Designing a small binder for a DUF3024 domain-containing protein

At the very end of the target chain sits a phenylalanine, an aromatic ring on the last residue of a loop. It marks the site we are looking at on a DUF3024 domain-containing protein from Candidatus Komeilibacteria. Every structure here is computed, and every gain, loss or tie is a computational estimate rather than a measurement.

Here is the target: MTQDRWSEVKQLIRDSFTVLEEYEEQLDPGHAEVVEFETPQGILKASFNRQPKVEGKKTLYSHRSGGSVRVDYTYSETDEVSYFTIDRWDDASEQWIPVDANGLF

And here is the starting binder, 75 residues long: SEEEKRRAVRRAEKRFKRLRREGMGIVEANRVFLEALRQAGIEKGTPEHLRAIALNFRYILRDMYKDNPEFRRRQ

The predicted pose of the binder on its target:
Amino acid sequence: MTQDRWSEVKQLIRDSFTVLEEYEEQLDPGHAEVVEFETPQGILKASFNRQPKVEGKKTLYSHRSGGSVRVDYTYSETDEVSYFTIDRWDDASEQWIPVDANGLF
Amino acid sequence: SEEEKRRAVRRAEKRFKRLRREGMGIVEANRVFLEALRQAGIEKGTPEHLRAIALNFRYILRDMYKDNPEFRRRQ
């Protein structure tokens, strides 16, 4: 998704729904622009996510009894991926649940 | 009547889709859709109004997913 397309999505949301909040969120790594708005299915969160491209990974093994594995990611300093996500606020679990267009309304 | 409002919504949706196929920008086409709802007496803040715009927004998102494969749920 491009920045221009995201600008259009934000304007569609502002024109159509009541916007509750707009803010930036830090990802690990990267960041997102977020718009929260009201719909008949509750509160939705639309996010334009930007993260550095993953270039590699390193698997670290624990020497402790029982063993554990940790994965460290190496990120591009220049290349970025951007993508759109939609989440719905779930009152029962008090968390955001991922949704797609087919699951809305 | 409720039936008349439902028919007006379906007409507005069909017009939105046609305008998009003809090359109108998505923001402009959505504004035409919202005006058609107003002219049909479907008032802002009512459940009918919100349902109509939410359904059209769902169509917009599905259209965007087809044209942009990097659209996805959170990983």

The binder's second helix lies against the target helix carrying Glu8, Leu12 and Asp15. Its third helix reaches the target's Phe17, Phe37 and that terminal Phe105, and its tail passes the target strand bearing Phe84. Substitutions are always in the binder, and we compare each mutant with the best design so far, initially the starting one.

Mutant 1. In the event of Met64→Ser, affinity for the target will probably decrease. From the third helix, methionine rests against the target's Arg5 and Val9, whereas serine meets Phe84 instead. A short polar side chain seems a poor replacement for that long, greasy reach. We keep methionine.

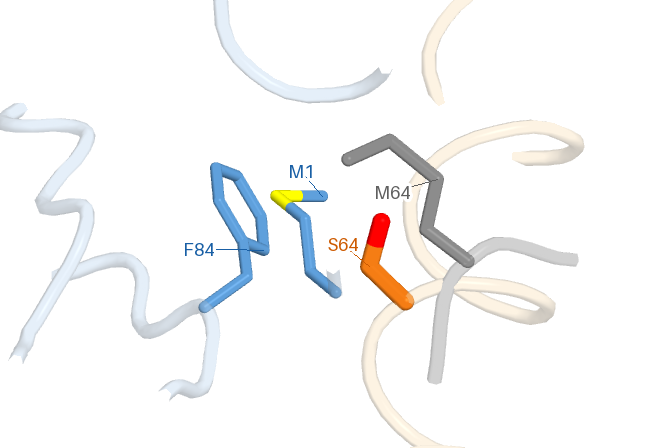
Met64→Ser near target Met1 and Phe84, with the old binder laid onto the new pose, the old side chain gray, the new one orange and target residues blue. These views use one predicted model apiece and draw its polar contacts as dashes; a bond that most other predictions lack is treated as absent in the text.

Mutant 2. Once Phe71→Leu is in the sequence, predicted affinity is essentially unchanged. This tail phenylalanine touches the target's Met1 and Phe84, and leucine finds no lasting partner. Those ring contacts apparently contribute little at this stage. A tie does not displace the best design so far, so phenylalanine stays.

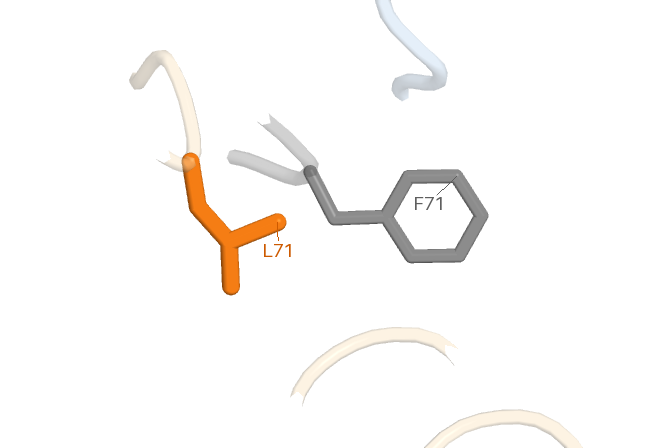
Phe71→Leu, with the old binder laid onto the new pose and no target residue near enough to draw.

Mutant 3. We make a change to the binder: Asn30→Arg. The predicted outcome for binding is a steep decline. Asparagine, on the second helix, lies against the target's Leu12 and hydrogen-bonds to Ser16. With arginine, the binder cannot be placed reliably, so we have no new contacts to read. A long, charged side chain may be hard to accommodate beside that leucine.

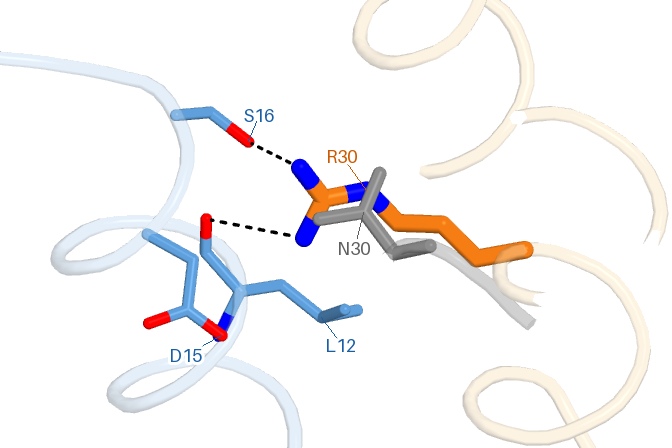
Asn30→Arg with target Leu12, Asp15 and Ser16.

Mutant 4. Owing to Leu34→Lys, the modelled complex weakens. Leucine, a turn further along the second helix, leans on the target's Asp15. You might expect lysine to pair with that acid, but it hydrogen-bonds to the backbone, and the binder's Arg31 loses its own salt bridge to Asp15. The added charge may disturb a pairing that is already there.

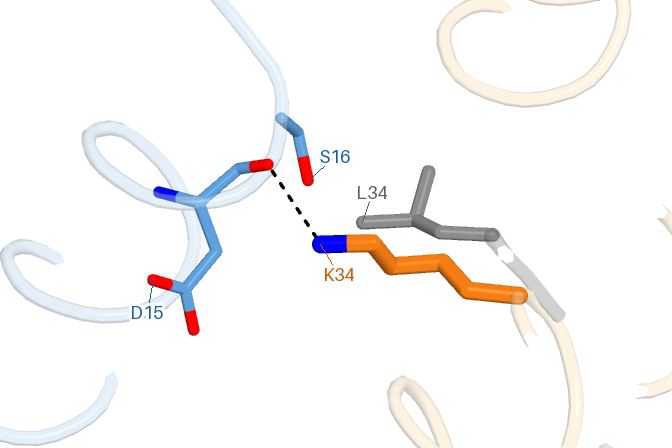
Leu34→Lys with target Asp15 and Ser16.

Mutant 5. The outcome of Tyr65→Ile for engagement of the target is no real predicted change. Tyrosine, late in the third helix, sits against the target's Ala101, which isoleucine only grazes. The binder's Leu50 picks up target Thr39, while its Arg74 loses a salt bridge to target Asp87. The ring looks dispensable, but without a gain we retain it.

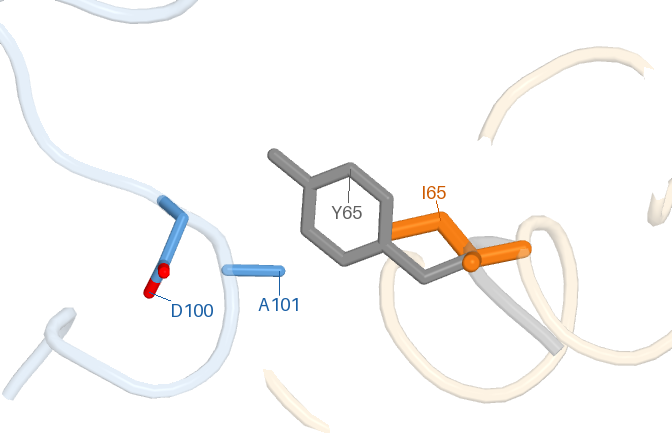
Tyr65→Ile with target Asp100 and Ala101.

Mutant 6. With Val27→Tyr, affinity will probably fall. Valine, on the second helix, touches the target's Glu8 and Gln11. Tyrosine keeps both, extends to Leu12 and hydrogen-bonds to Asp15. But the binder's Ile26 comes off Leu12, and its Arg58 loses a hydrogen bond to the backbone of target Leu104. The ring seems to make its contacts at the expense of the fit elsewhere.

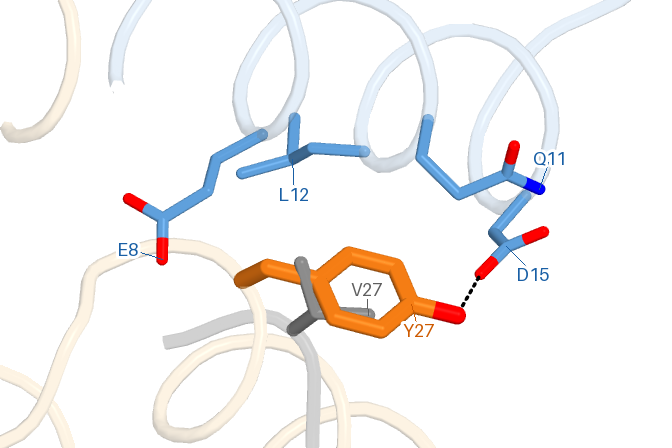
Val27→Tyr with target Glu8, Gln11, Leu12 and Asp15.

Mutant 7. Once Leu34→Tyr is in place, predicted affinity is lower. Tyrosine trades leucine's contact with target Asp15 for packing and a hydrogen bond at Ser16. Meanwhile the binder's Leu50 leaves target Phe17, and its Phe71 leaves Phe84. Taken with the lysine result, this suggests that a moderately sized nonpolar side chain seats the helix better than one reaching for a polar partner.

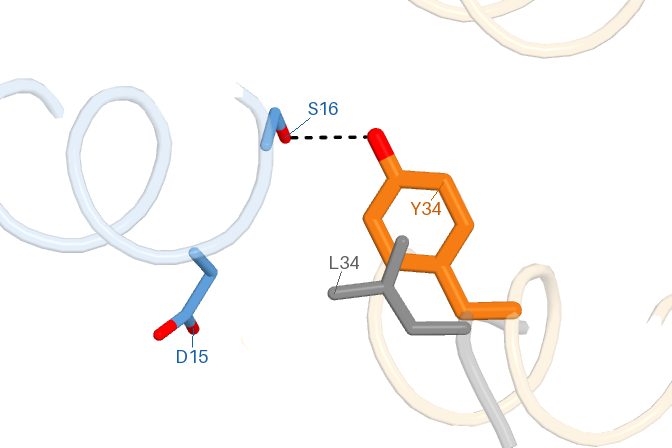
Leu34→Tyr with target Asp15 and Ser16.

Mutant 8. We change the binder again: Asn30→Phe. The predicted outcome for binding is about the same. The ring stays on the target's Leu12 but cannot make asparagine's hydrogen bond to Ser16. The binder shifts, its Leu34 leaving target Asp15 and its Lys44 arriving at Arg14 and Asp15. So that hydrogen bond can be given up, perhaps because the new pose compensates. Asparagine remains.

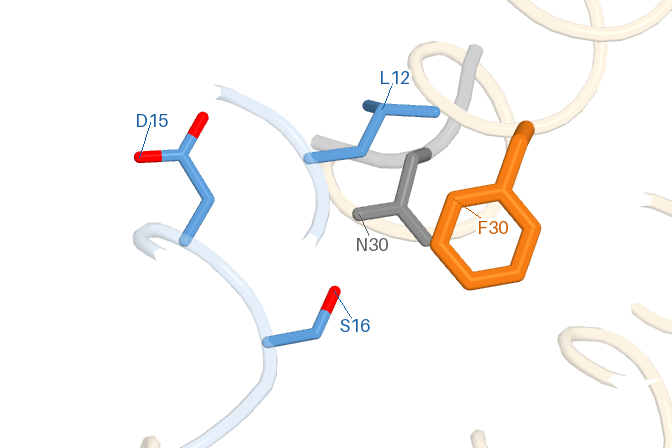
Asn30→Phe with target Leu12, Asp15 and Ser16.

Mutant 9. With Arg58→Asn, the modelled complex holds as before. From the third helix, arginine hydrogen-bonds to the backbone of the target's Leu104 and Phe105. Asparagine retains the bond to Phe105 and also rests against that residue. The end of the target chain apparently does not demand a positive charge here, though arginine stays in our design.

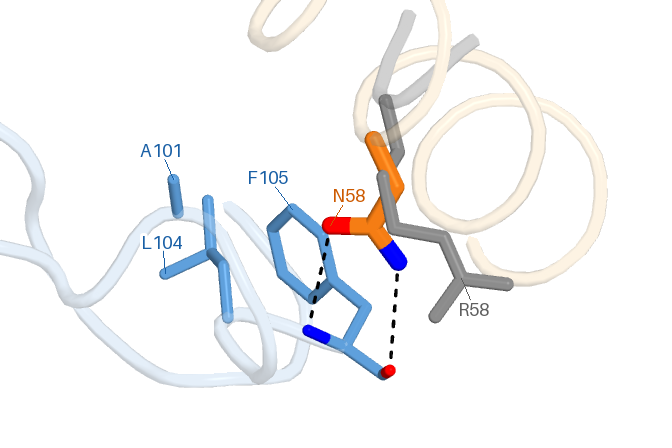
Arg58→Asn with target Ala101, Leu104 and Phe105.

Mutant 10. The outcome of Asn30→Asp for engagement of the target is a predicted loss. Aspartate still touches the target's Leu12, but it loses the hydrogen bond to Ser16 and brings a negative charge close to Asp15. Since phenylalanine manages without that bond, repulsion is the likelier explanation. Both charged replacements here fare worse than the neutral one.

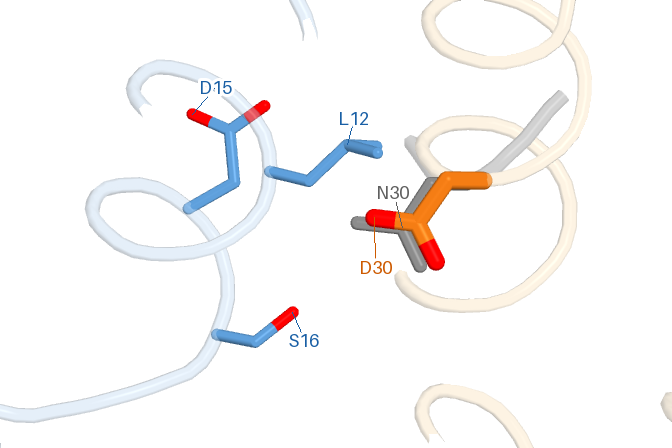
Asn30→Asp with target Leu12, Asp15 and Ser16.

Mutant 11. In the event of Ile53→Ala, affinity will probably increase. Isoleucine, on the third helix, presses on the target's Ser16 and Phe17, and alanine hardly reaches either. Its binder neighbor Ala54, however, now meets Phe17. Removing a branched side chain may let the helix settle more comfortably against that ring. This becomes the best design so far.

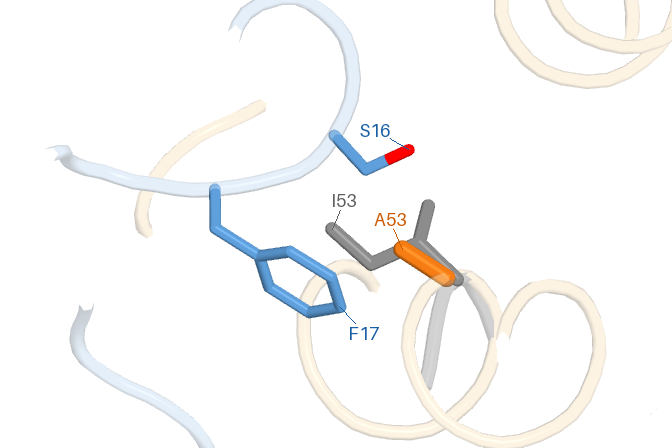
Ile53→Ala with target Ser16 and Phe17.

Mutant 12. Once Leu34→Lys joins Ala53 in the sequence, predicted affinity is much lower. Lysine lies against the target's Asp15, as leucine does, again without a salt bridge. The binder's Arg31 loses its packing on Asp15, its Val27 leaves Gln11, and its Phe57 leaves Leu12. Lysine thus seems to unsettle its neighbors in both backgrounds, though the contacts do not explain why the penalty is larger here.

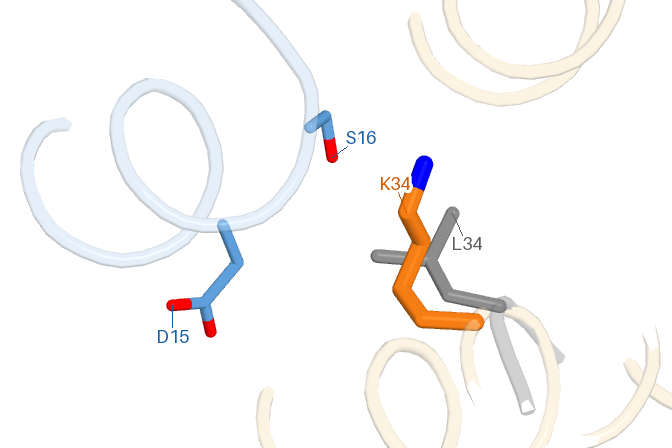
Leu34→Lys with target Asp15 and Ser16.

Mutant 13. We make another change: Leu61→Lys. The predicted outcome for binding is a decline. Leucine, on the third helix, sits against the target's Phe84. Lysine instead runs past Ile86 and Val99 to hydrogen-bond with the backbone of Asp100 and Ala101, and the binder moves. Those bonds probably do not repay the cost of putting a charge among nonpolar side chains.

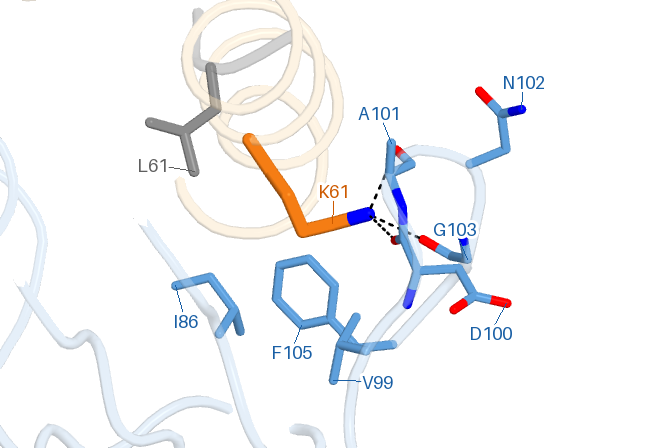
Leu61→Lys with target Ile86, Val99, Asp100 and Ala101.

Mutant 14. With Arg58→Met, the modelled complex is about as strong as before. Arginine's hydrogen bond to the backbone of target Leu104 disappears, and methionine spreads across Ala101, Asn102, Leu104 and Phe105. As with asparagine, losing the charge costs little, and packing appears able to stand in for hydrogen bonding. We continue with arginine.

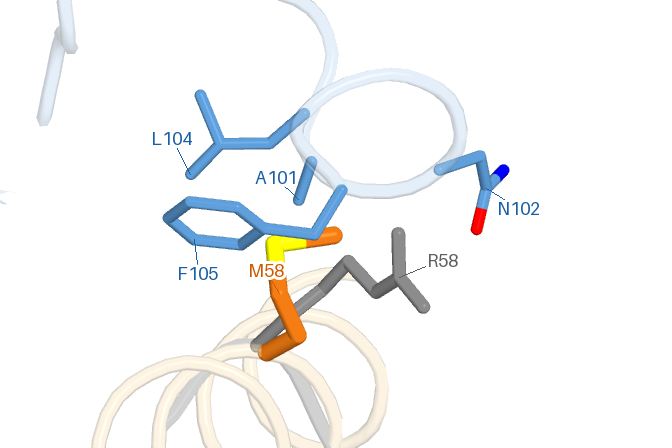
Arg58→Met with target Ala101, Asn102, Leu104 and Phe105.

Mutant 15. The outcome of Ile26→Val for engagement of the target is a predicted improvement. In the best design so far, this second-helix isoleucine touches the target's Leu12. Valine, one carbon smaller, touches Glu8 as well, and the binder's Met64 regains target Val9. The trim plausibly lets the helices fit together more snugly. We carry valine forward alongside Ala53.

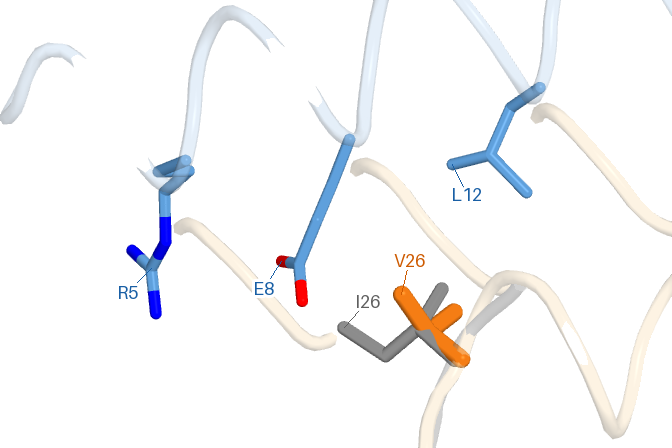
Ile26→Val with target Arg5, Glu8 and Leu12.

Mutant 16. Given Arg72→Phe, affinity will probably rise. By now this tail arginine has no consistent partner on the target. Phenylalanine settles against the target's Phe84, and the binder's adjacent Phe71 gains a backbone-to-backbone hydrogen bond with that same residue. The aromatic contact likely holds the tail where its backbone can pair with the strand. We keep this substitution too.

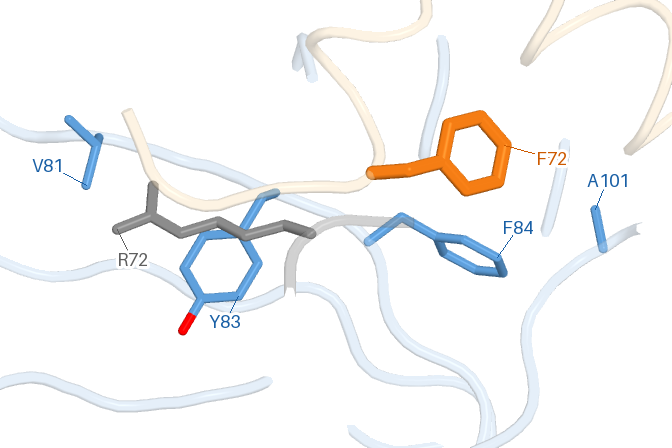
Arg72→Phe with target Val81, Tyr83, Phe84 and Ala101.

Mutant 17. Once Phe72→His is in the sequence, predicted affinity is lower. The smaller, more polar ring only brushes the target's Phe84. The binder's Phe71 loses both its backbone hydrogen bond there and its contact with target Arg5. That supports the idea that a hydrophobic ring anchors the tail, and phenylalanine stays.

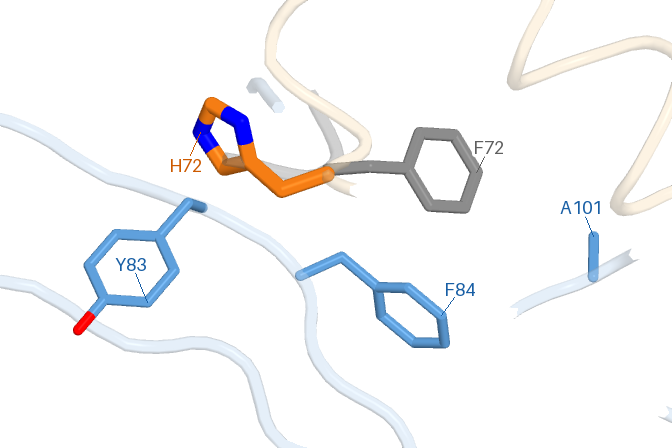
Phe72→His with target Tyr83, Phe84 and Ala101.

Mutant 18. We make a change in the third helix: Arg62→His. The predicted outcome for binding is no appreciable change. Arginine lies along the target's Ala101 and Asn102 and hydrogen-bonds to the backbone of both. Histidine keeps the packing and the bond to Ala101, while the binder's Gln75 gains backbone partners at target Pro52 and Val54. These differences may cancel, and we retain arginine.

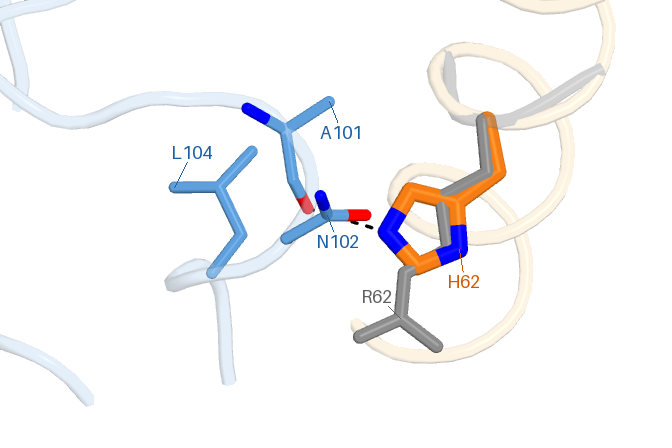
Arg62→His with target Ala101, Asn102 and Leu104.

The best design overall is mutant 16, carrying Ile26→Val + Ile53→Ala + Arg72→Phe. It is predicted to bind far better than the starting design, and its interface is modelled with confidence.

Here is its sequence: SEEEKRRAVRRAEKRFKRLRREGMGVVEANRVFLEALRQAGIEKGTPEHLRAAALNFRYILRDMYKDNPEFFRRQ

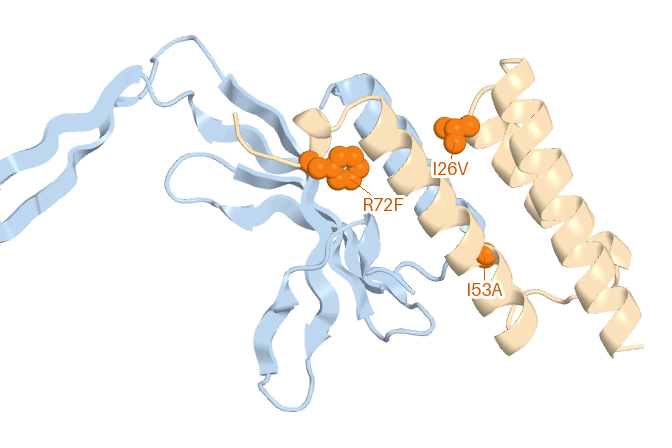
The whole final complex, with the target pale blue, the binder pale orange and the side chains that differ from the start as orange spheres.

So what does this target want? Along its Glu8-to-Ser16 helix, the predictions favor compact binder side chains: valines at 26 and 27, an uncharged residue at 30, and leucine at 34 beside Arg31, which pairs with target Asp15. On the third helix they favor a small alanine at 53, with nonpolar Leu61 and Met64. Nearby, the binder's Leu50, Ala54, Phe57 and Ile60 cover the hydrophobic surface around target Leu12, Phe17 and Phe37, although we have not varied them. In the tail, phenylalanine at 72 is favored against target Phe84.

Binder positions 58, 62 and 65, facing the target's terminal loop, tolerate the alternatives we have seen, as does 71 in the starting design. The predictions argue against charge at 30, lysine at 34 or 61, tyrosine at 27 or 34, serine at 64 and histidine at 72. Across this site, they favor a close, largely nonpolar fit over extra hydrogen bonds that disturb the neighbors.